The target is the bacterial RNA-binding protein Hfq.

Target sequence: MQDPFLNTLRREKVPVTVFLVNGIKLQGVITSFDNYCLLLKNSVTQLVFKHAISTVMPSRNIHTGDEHHRDERPAPRSESSAPKDKE

Starting nanobody, numbered sequentially along the chain: QVQLVESGGGLVQAGGSLKVSCAASGRSVSDYIMAWFRQAPGKEREFVSGIVRGSLLAYADSVKGRFTISRDNTKNTVSLQMDSLKPEDTAVYYCAAAPRRPPNIDDPSNYDYWGQGTQVTVSS

Predicted structure:
């Protein structure tokens, strides 16, 4: 099941800043993602693991039709409080 | 160590289609990031397409919308379906495998294992 927030960013090609948990930030467009990682493209295509991500910040406002709130931090360990997603 | 063998290359007219395949042995293709690169005479090897896990796909801008990468874990193969071929697509196509954590998947220096290539020629 795809994350509606990430899917909107990918579909609309919204430039994002991806903040990593180690303090590094990356910029680009999300071209693909699954439950564990995403591909971020600028002049190169980078593989970014979701557990290494602190926050995904869109460069502009977006609206996901299915959710009334956005979580800009991808879960470093699947941010839902469901125990299965903690790591 | 994984060994890669490409097949399916050939001569095709512009606008036509061709499918190249990469058979892996020694290790599962699911253990690697798998990619296709191509090299035309006198040019550097360039990224064409890559697959990370079953659903993460990447394409070079020059082939996006025309080429489709796929992976078959049961047959231990990776394939590239090439549609709407142009003379500019003429090249030797190489299958490559890299550890699951290369920093850039479109950089050939990050790939440890390579096939010997299969020639694709697109005539006008």
């Amino acid at each position: 099941m795809q994350d509606p927030f990430l899917n909107t960013l990918r579909r609309e090609k919204v430039p994002v800043t991806v903040f990593l948990v180690n303090g590094i930030k990356l910029q680009g467009v999300i071209t693909s993602f699954d439950n564990y990682c995403l591909l971020l493209k600028n002049s190169v295509t980078q593989l970014v693991f979701k557990h290494a991500i602190s926050t995904v910040m869109p460069s502009r406002n977006i609206h996901t039709g299915d959710e009334h709130h956005r979580d800009e931090r991808p879960a470093p360990r699947s941010e839902s409080s469901a125990p299965k997603d903690k790591e | 160590q994984v060994q890669l063998v490409e097949s399916g290359g050939g001569l095709v007219q512009a606008g036509g289609s061709l499918k190249v395949s990469c058979a892996a042995s020694g290790r599962s293709v699911s253990d690697y990031i798998m990619a296709w690169f191509r090299q035309a005479p006198g040019k550097e090897r360039e990224f064409v397409s890559g697959i990370v896990r079953g659903s993460l796909l990447a394409y070079a801008d020059s082939v996006k919308g025309r080429f489709t990468i796929s992976r078959d874990n049961t047959k231990n193969t990776v394939s590239l379906q090439m549609d709407s071929l142009k003379p500019e697509d003429t090249a030797v196509y190489y299958c490559a495998a890299a550890p699951r954590r290369p920093p850039n998947i479109d950089d050939p220096s990050n790939y440890d294992y390579w096939g010997q290539g299969t020639q694709v020629t697109v005539s006008s």

All structures and effects on binding described here were computed predictions, and none was measured.

The first variant, combining Leu56Thr in CDR2 with Arg101Val in CDR3, was expected to weaken binding. In the starting design, Leu56 rested against Hfq's Ser32, Phe33, Cys37 and Leu39, and Arg101 lay on its Phe49. The variant could not be placed reliably on the target, so its contacts offered no explanation, and the starting design remained the current lead.

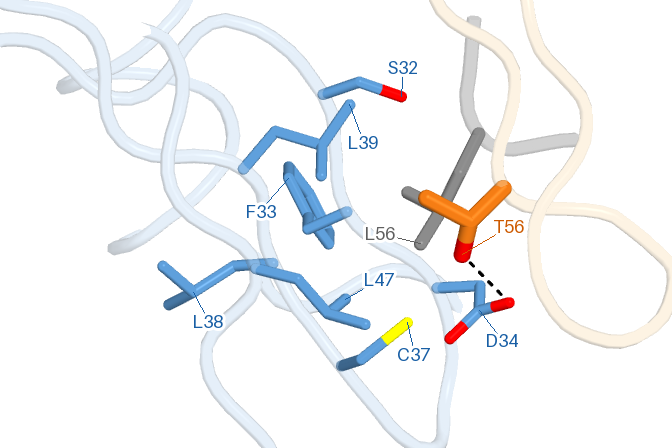
Leu56Thr near Hfq's Ser32, Phe33, Cys37 and Leu39, with the old side chain in gray, the new one in orange and target residues in blue. These views use one predicted model apiece and draw its polar contacts as dashes; the text counts only contacts that most of the models share.

Modeling suggested that, upon Arg53Val in CDR2 and Ile105Tyr in CDR3, the binder lost affinity. Arg53 had formed a salt bridge with the target's Asp34 and leaned on Tyr36, while Ile105 had touched Leu39 and Thr45 and bonded to the latter backbone to backbone. Valine cannot form a salt bridge, but the binding arrangement was again too uncertain to single out either change.

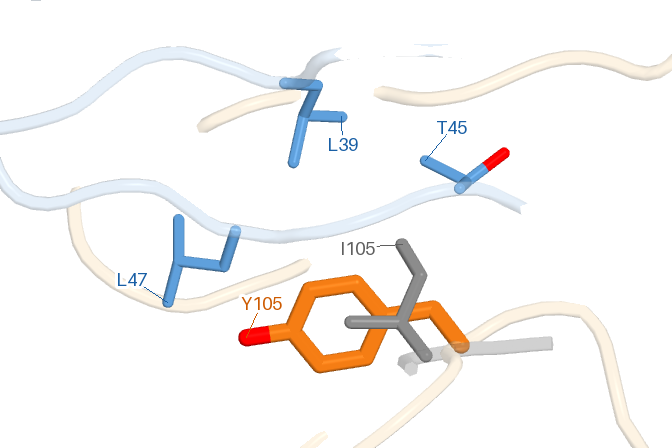
Ile105Tyr beside Hfq's Leu39, Thr45 and Leu47.

With Pro102Glu in CDR3, the binder may well have bound the target much as before. Proline and glutamate alike only grazed Hfq's Leu47, so the new charge apparently found no partner. The change was not kept.

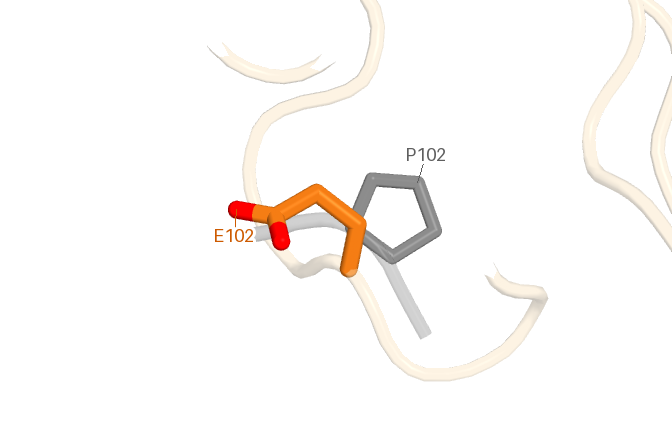
Pro102Glu, with no target residue near enough to be drawn.

Pro103Met, at the next CDR3 position, was expected to improve binding greatly. Proline had only brushed the target strand from Thr45 to Leu47, whereas methionine formed a backbone-to-backbone hydrogen bond with Leu47. Proline lacks an amide hydrogen and restricts the backbone, so replacing it probably let the loop pair with this strand. The binder's Ile33 also gained contact with Leu47, and Pro102 with Phe49, although Arg53, Asn104 and Ile105 lost their packing against Tyr36, Val44 and Leu39, respectively. This variant became the current lead.

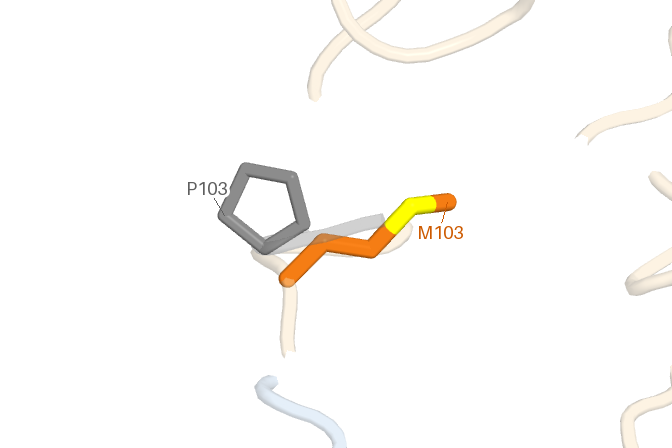
Pro103Met, with no target residue within drawing range.

Modeling suggested that, upon adding Arg100Leu and Pro102Glu in CDR3, the binder gained affinity. Leu100 settled against Hfq's Phe49, an aromatic partner well suited to leucine, which arginine had hardly reached. Glu102 kept proline's contact with Phe49, added Val48 and hydrogen-bonded to the Phe49 backbone. In CDR2, Arg53 now lay against the target's Asp34 and Tyr36, and Leu56 against Cys37. Pro102Glu had made no evident difference before Met103 was present, but neither change was tested alone on this background, so the credit could not be divided. Both were carried into the current lead.

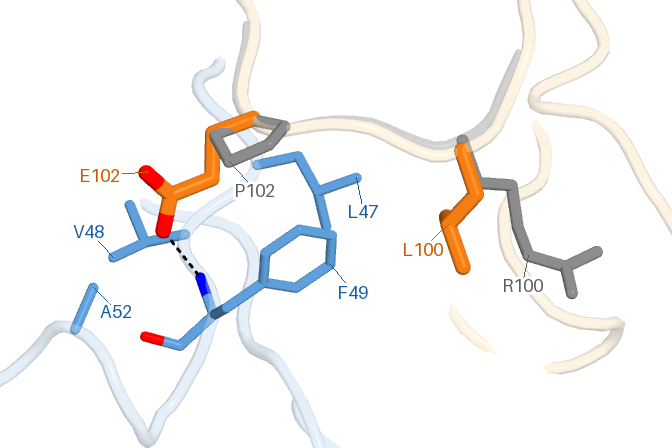
Arg100Leu and Pro102Glu beside Hfq's Leu47, Val48, Phe49 and Ala52.

With Arg53Trp, the binder may well have bound the target far less avidly. Tryptophan still lay against Hfq's Tyr36 but gave up both the packing and the salt bridge with Asp34. A new hydrogen bond from the binder's Met103 backbone to the target's Gln46 did not compensate. The position appeared to need a positive charge more than a large ring.

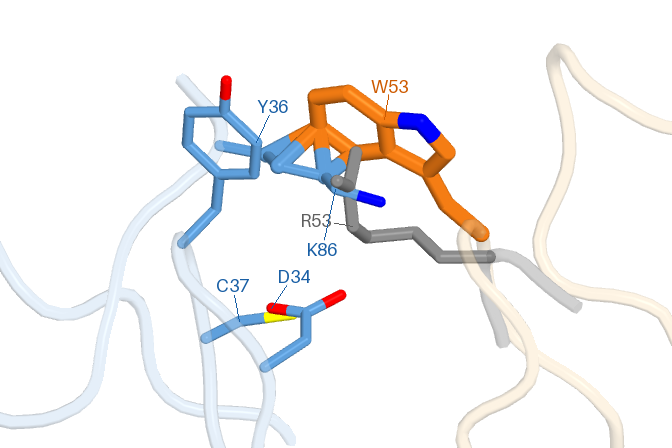
Arg53Trp near Hfq's Asp34, Tyr36 and Cys37.

Arg53Phe together with Asn104Phe in CDR3 was expected to weaken binding. Phe53 touched Hfq's Cys37 instead of Asp34 and Tyr36, while Phe104 added Gln46 to asparagine's contact with Val44. Elsewhere in the binder, Asp106 gained a hydrogen bond to Thr45 and Leu100 slipped off Phe49. The missing salt bridge was a plausible cause, though the two changes were not separated.

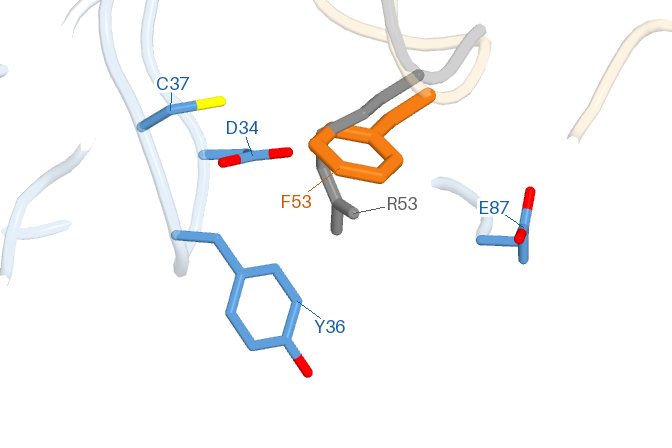
Arg53Phe near Hfq's Asp34, Tyr36 and Cys37.

Modeling suggested that, upon Leu100Ser, the binder lost affinity. The small, polar serine scarcely reached Hfq's Phe49, where leucine had rested. Since this was the only change, it pointed to the value of nonpolar bulk beside that ring.

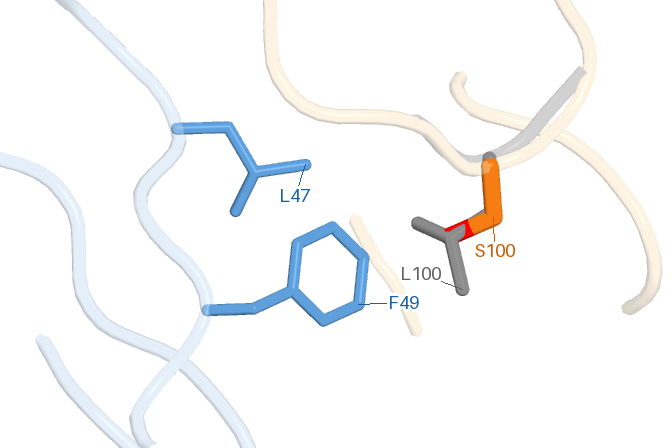
Leu100Ser beside Hfq's Leu47 and Phe49.

With Leu57Asn in CDR2 and Met103Phe, the binder may well have bound much less avidly. Residue 57 stayed at the fringe of the target's Ser32 and Leu39, and Phe103 preserved the backbone bond to Leu47. The contacts did not explain the loss, but keeping that bond was evidently no guarantee of a good outcome.

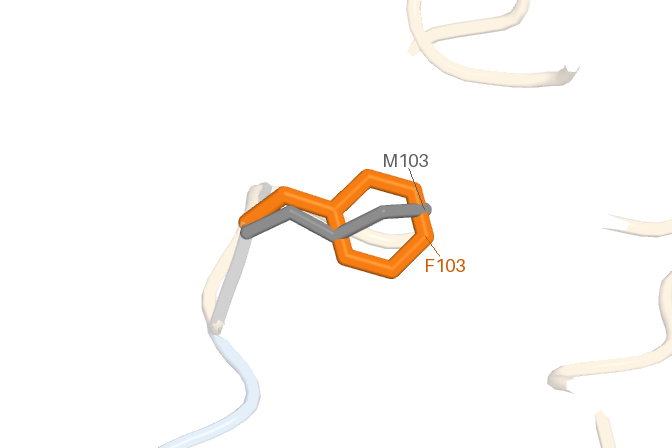
Met103Phe, with no target residue close enough to be shown.

Tyr59Glu in CDR2, paired with Asn104Gln, was expected to leave binding about as it was. Like tyrosine, Glu59 only skimmed Hfq's Lys41, and the opposite charges formed no salt bridge. Gln104 kept asparagine's contact with Val44, and the binder's Met103 backbone gained a hydrogen bond to Gln46. Neither change was adopted.

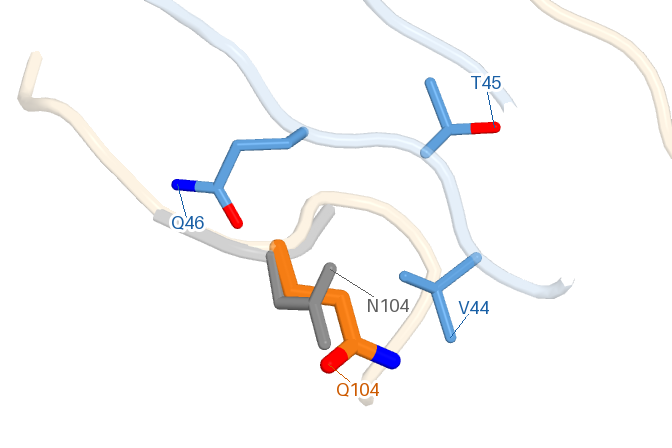
Asn104Gln beside Hfq's Val44, Thr45 and Gln46.

Modeling suggested that, upon Leu56Thr and Asn104His, the binder lost a great deal of affinity. Leu56 had covered the target's Ser32, Phe33, Asp34, Cys37, Leu38 and Leu39. Threonine hydrogen-bonded to Asp34 but lay only against Cys37 and Leu39, and the binder's Arg53 no longer packed against Asp34. His104 kept Val44 and added both packing and a hydrogen bond with Gln46, while Asp106 gained a bond to Hfq's Thr45. The reduced coverage at position 56 seemed the likelier cause, with the new polar contacts unable to make up for it.

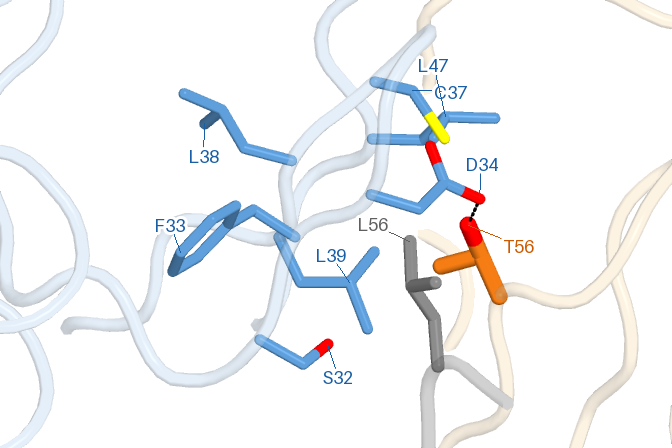
Leu56Thr among Hfq's Ser32, Phe33, Asp34, Cys37, Leu38 and Leu39.

With Leu56Gln and Ala58Tyr, both in CDR2, the binder may well have bound far less avidly. Gln56 stayed against Hfq's Ser32, Phe33 and Asp34, hydrogen-bonding to Ser32 and the Phe33 backbone, but left Cys37, Leu38 and Leu39. Tyr58 reached much further than alanine, touching Leu39, Lys41 and Thr45 and hydrogen-bonding to the latter two. Extra hydrogen bonds again seemed a poor exchange for leucine's nonpolar contact, although the bulky tyrosine could also have contributed.

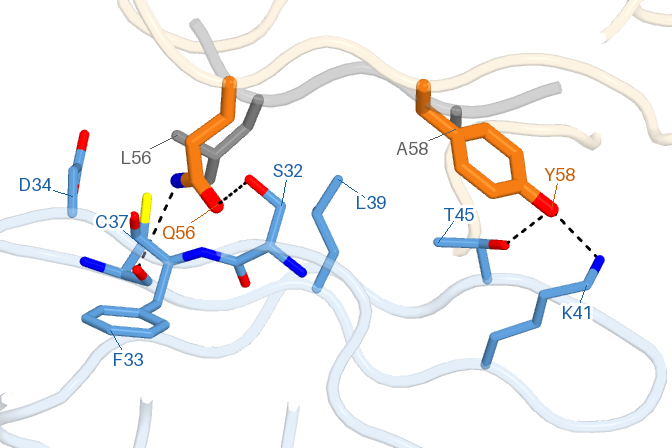
Leu56Gln and Ala58Tyr near Hfq's Ser32, Phe33, Asp34, Leu39, Lys41 and Thr45.

Glu102Val with Met103Ile was expected to weaken binding. Val102 touched Hfq's Leu47 instead of Val48 and Phe49, losing the hydrogen bond to the Phe49 backbone. Ile103 kept the backbone bond to Leu47, and the binder's Asn104 gained a hydrogen bond to Gln46. The loosened hold on Phe49 may have been responsible, though adjacent beta-branched residues could also have constrained the loop.

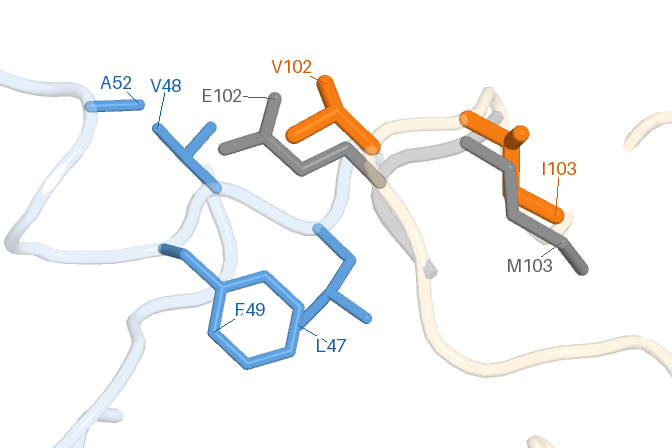
Glu102Val and Met103Ile beside Hfq's Leu47, Val48, Phe49 and Ala52.

Modeling suggested that, upon Leu100Lys, the binder lost affinity. Lysine did not replace leucine on Hfq's Phe49 and made no lasting contact with the target. Arg53 also lost its packing against the target's Asp34 and Tyr36, and Leu56 against Leu38. Like arginine and serine, lysine appeared a poorer match for Phe49 than a nonpolar side chain.

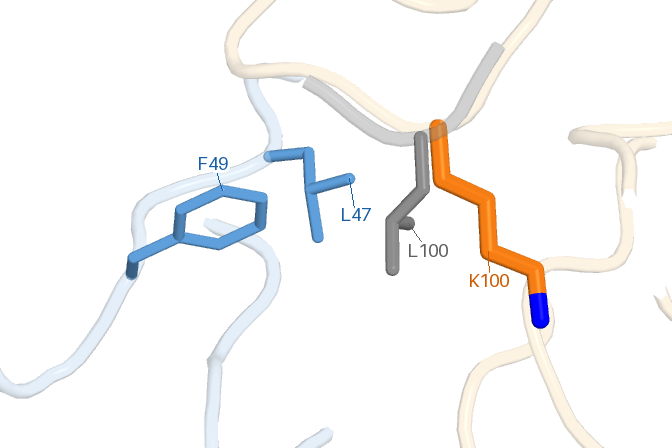
Leu100Lys beside Hfq's Leu47 and Phe49.

With Ala58Ile and the CDR3 change Asp106Glu, the binder may well have bound about as before. Ile58 pressed against Hfq's Leu39 and Thr45, which alanine had only approached. Asp106 had touched Val44 and bonded to the Thr45 backbone; the longer glutamate lay against both, hydrogen-bonded to Thr45 and reached Lys41 for a salt bridge. The binder's Ile105 gained contact with Leu47, while Leu56 lost Leu38. The richer contacts brought no clear predicted benefit, and the current lead was unchanged.

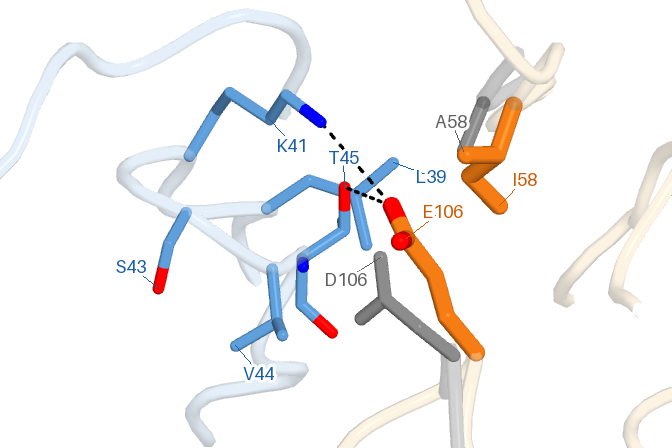
Ala58Ile and Asp106Glu near Hfq's Leu39, Lys41, Val44 and Thr45.

Arg53Gly was expected to weaken binding. Without a side chain, the position lost its hold on Hfq's Asp34 and Tyr36. The binder's Leu100 also left Phe49, and its Lys64 came close to the target's like-charged Lys13. As with the other replacements of Arg53, losing the salt bridge was a likely factor.

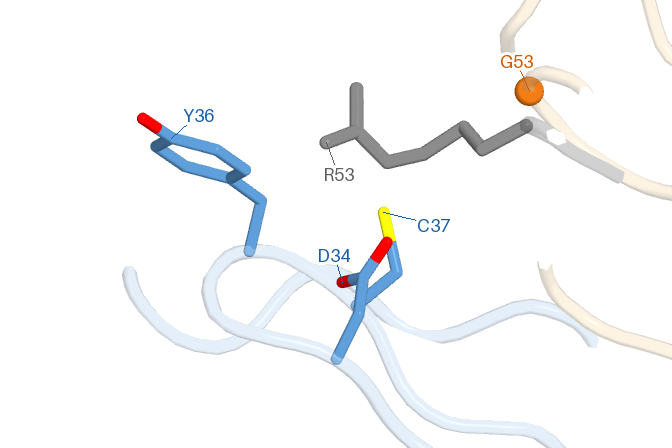
Arg53Gly near Hfq's Asp34, Tyr36 and Cys37.

Modeling suggested that, upon Asp106Phe, the binder lost affinity. Phenylalanine lay against Hfq's Val44 and Thr45, but aspartate's hydrogen bond to the Thr45 backbone was gone. The binder's Leu56 and Leu100 lost contact with Leu38 and Phe49, respectively, although the Met103 backbone gained a bond to Gln46. Given that glutamate had been tolerated, this position seemed to prefer a side chain able to accept hydrogen bonds.

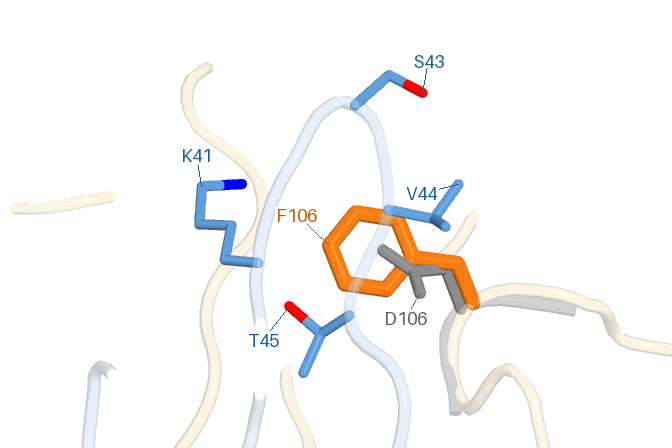
Asp106Phe beside Hfq's Lys41, Ser43, Val44 and Thr45.

The best design overall carried Arg100Leu, Pro102Glu and Pro103Met. It was predicted to bind far better than the starting nanobody, with a confidently modeled interface.

Final sequence: QVQLVESGGGLVQAGGSLKVSCAASGRSVSDYIMAWFRQAPGKEREFVSGIVRGSLLAYADSVKGRFTISRDNTKNTVSLQMDSLKPEDTAVYYCAAAPLREMNIDDPSNYDYWGQGTQVTVSS

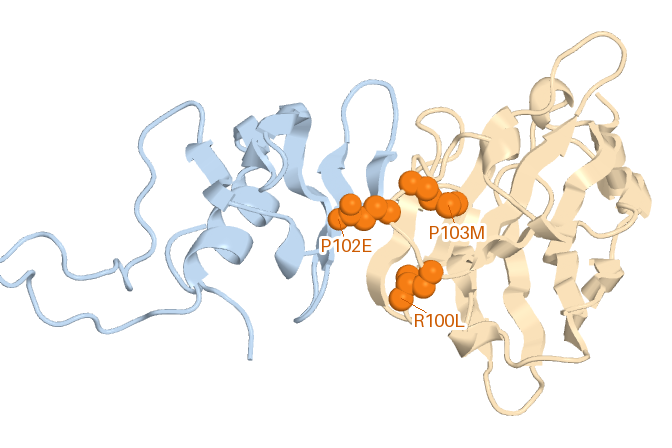
The whole final complex, with Hfq in pale blue, the binder in pale orange and the side chains that differ from the start as orange spheres.

The predictions favored a binder whose CDR3 ran along Hfq's Thr45 to Phe49 strand, with backbone bonds from Met103 to Leu47 and from Ile105 to Thr45. Position 103 did much better with methionine than proline; phenylalanine and isoleucine appeared only in poorer double variants. The target's Phe49 was best served by nonpolar leucine at binder position 100, alongside Glu102 bonding to its backbone, and Thr45 by an acidic side chain at 106. In CDR2, the predictions favored arginine at 53 for Hfq's Asp34 and Tyr36, and leucine at 56 for the patch around Phe33, Cys37 and Leu39. The binder's Ile33 and Val52 against Leu47, Asn104 against Val44 and the framework salt bridge from Asp61 to Lys41 completed the interface, though none was tested alone.

The modeled outcomes argued against removing the positive charge at 53, placing polar residues at 56 or 100, or putting phenylalanine at 106. Added hydrogen bonds or salt bridges did not in themselves improve predicted binding, and gave little reason to sacrifice an existing nonpolar contact.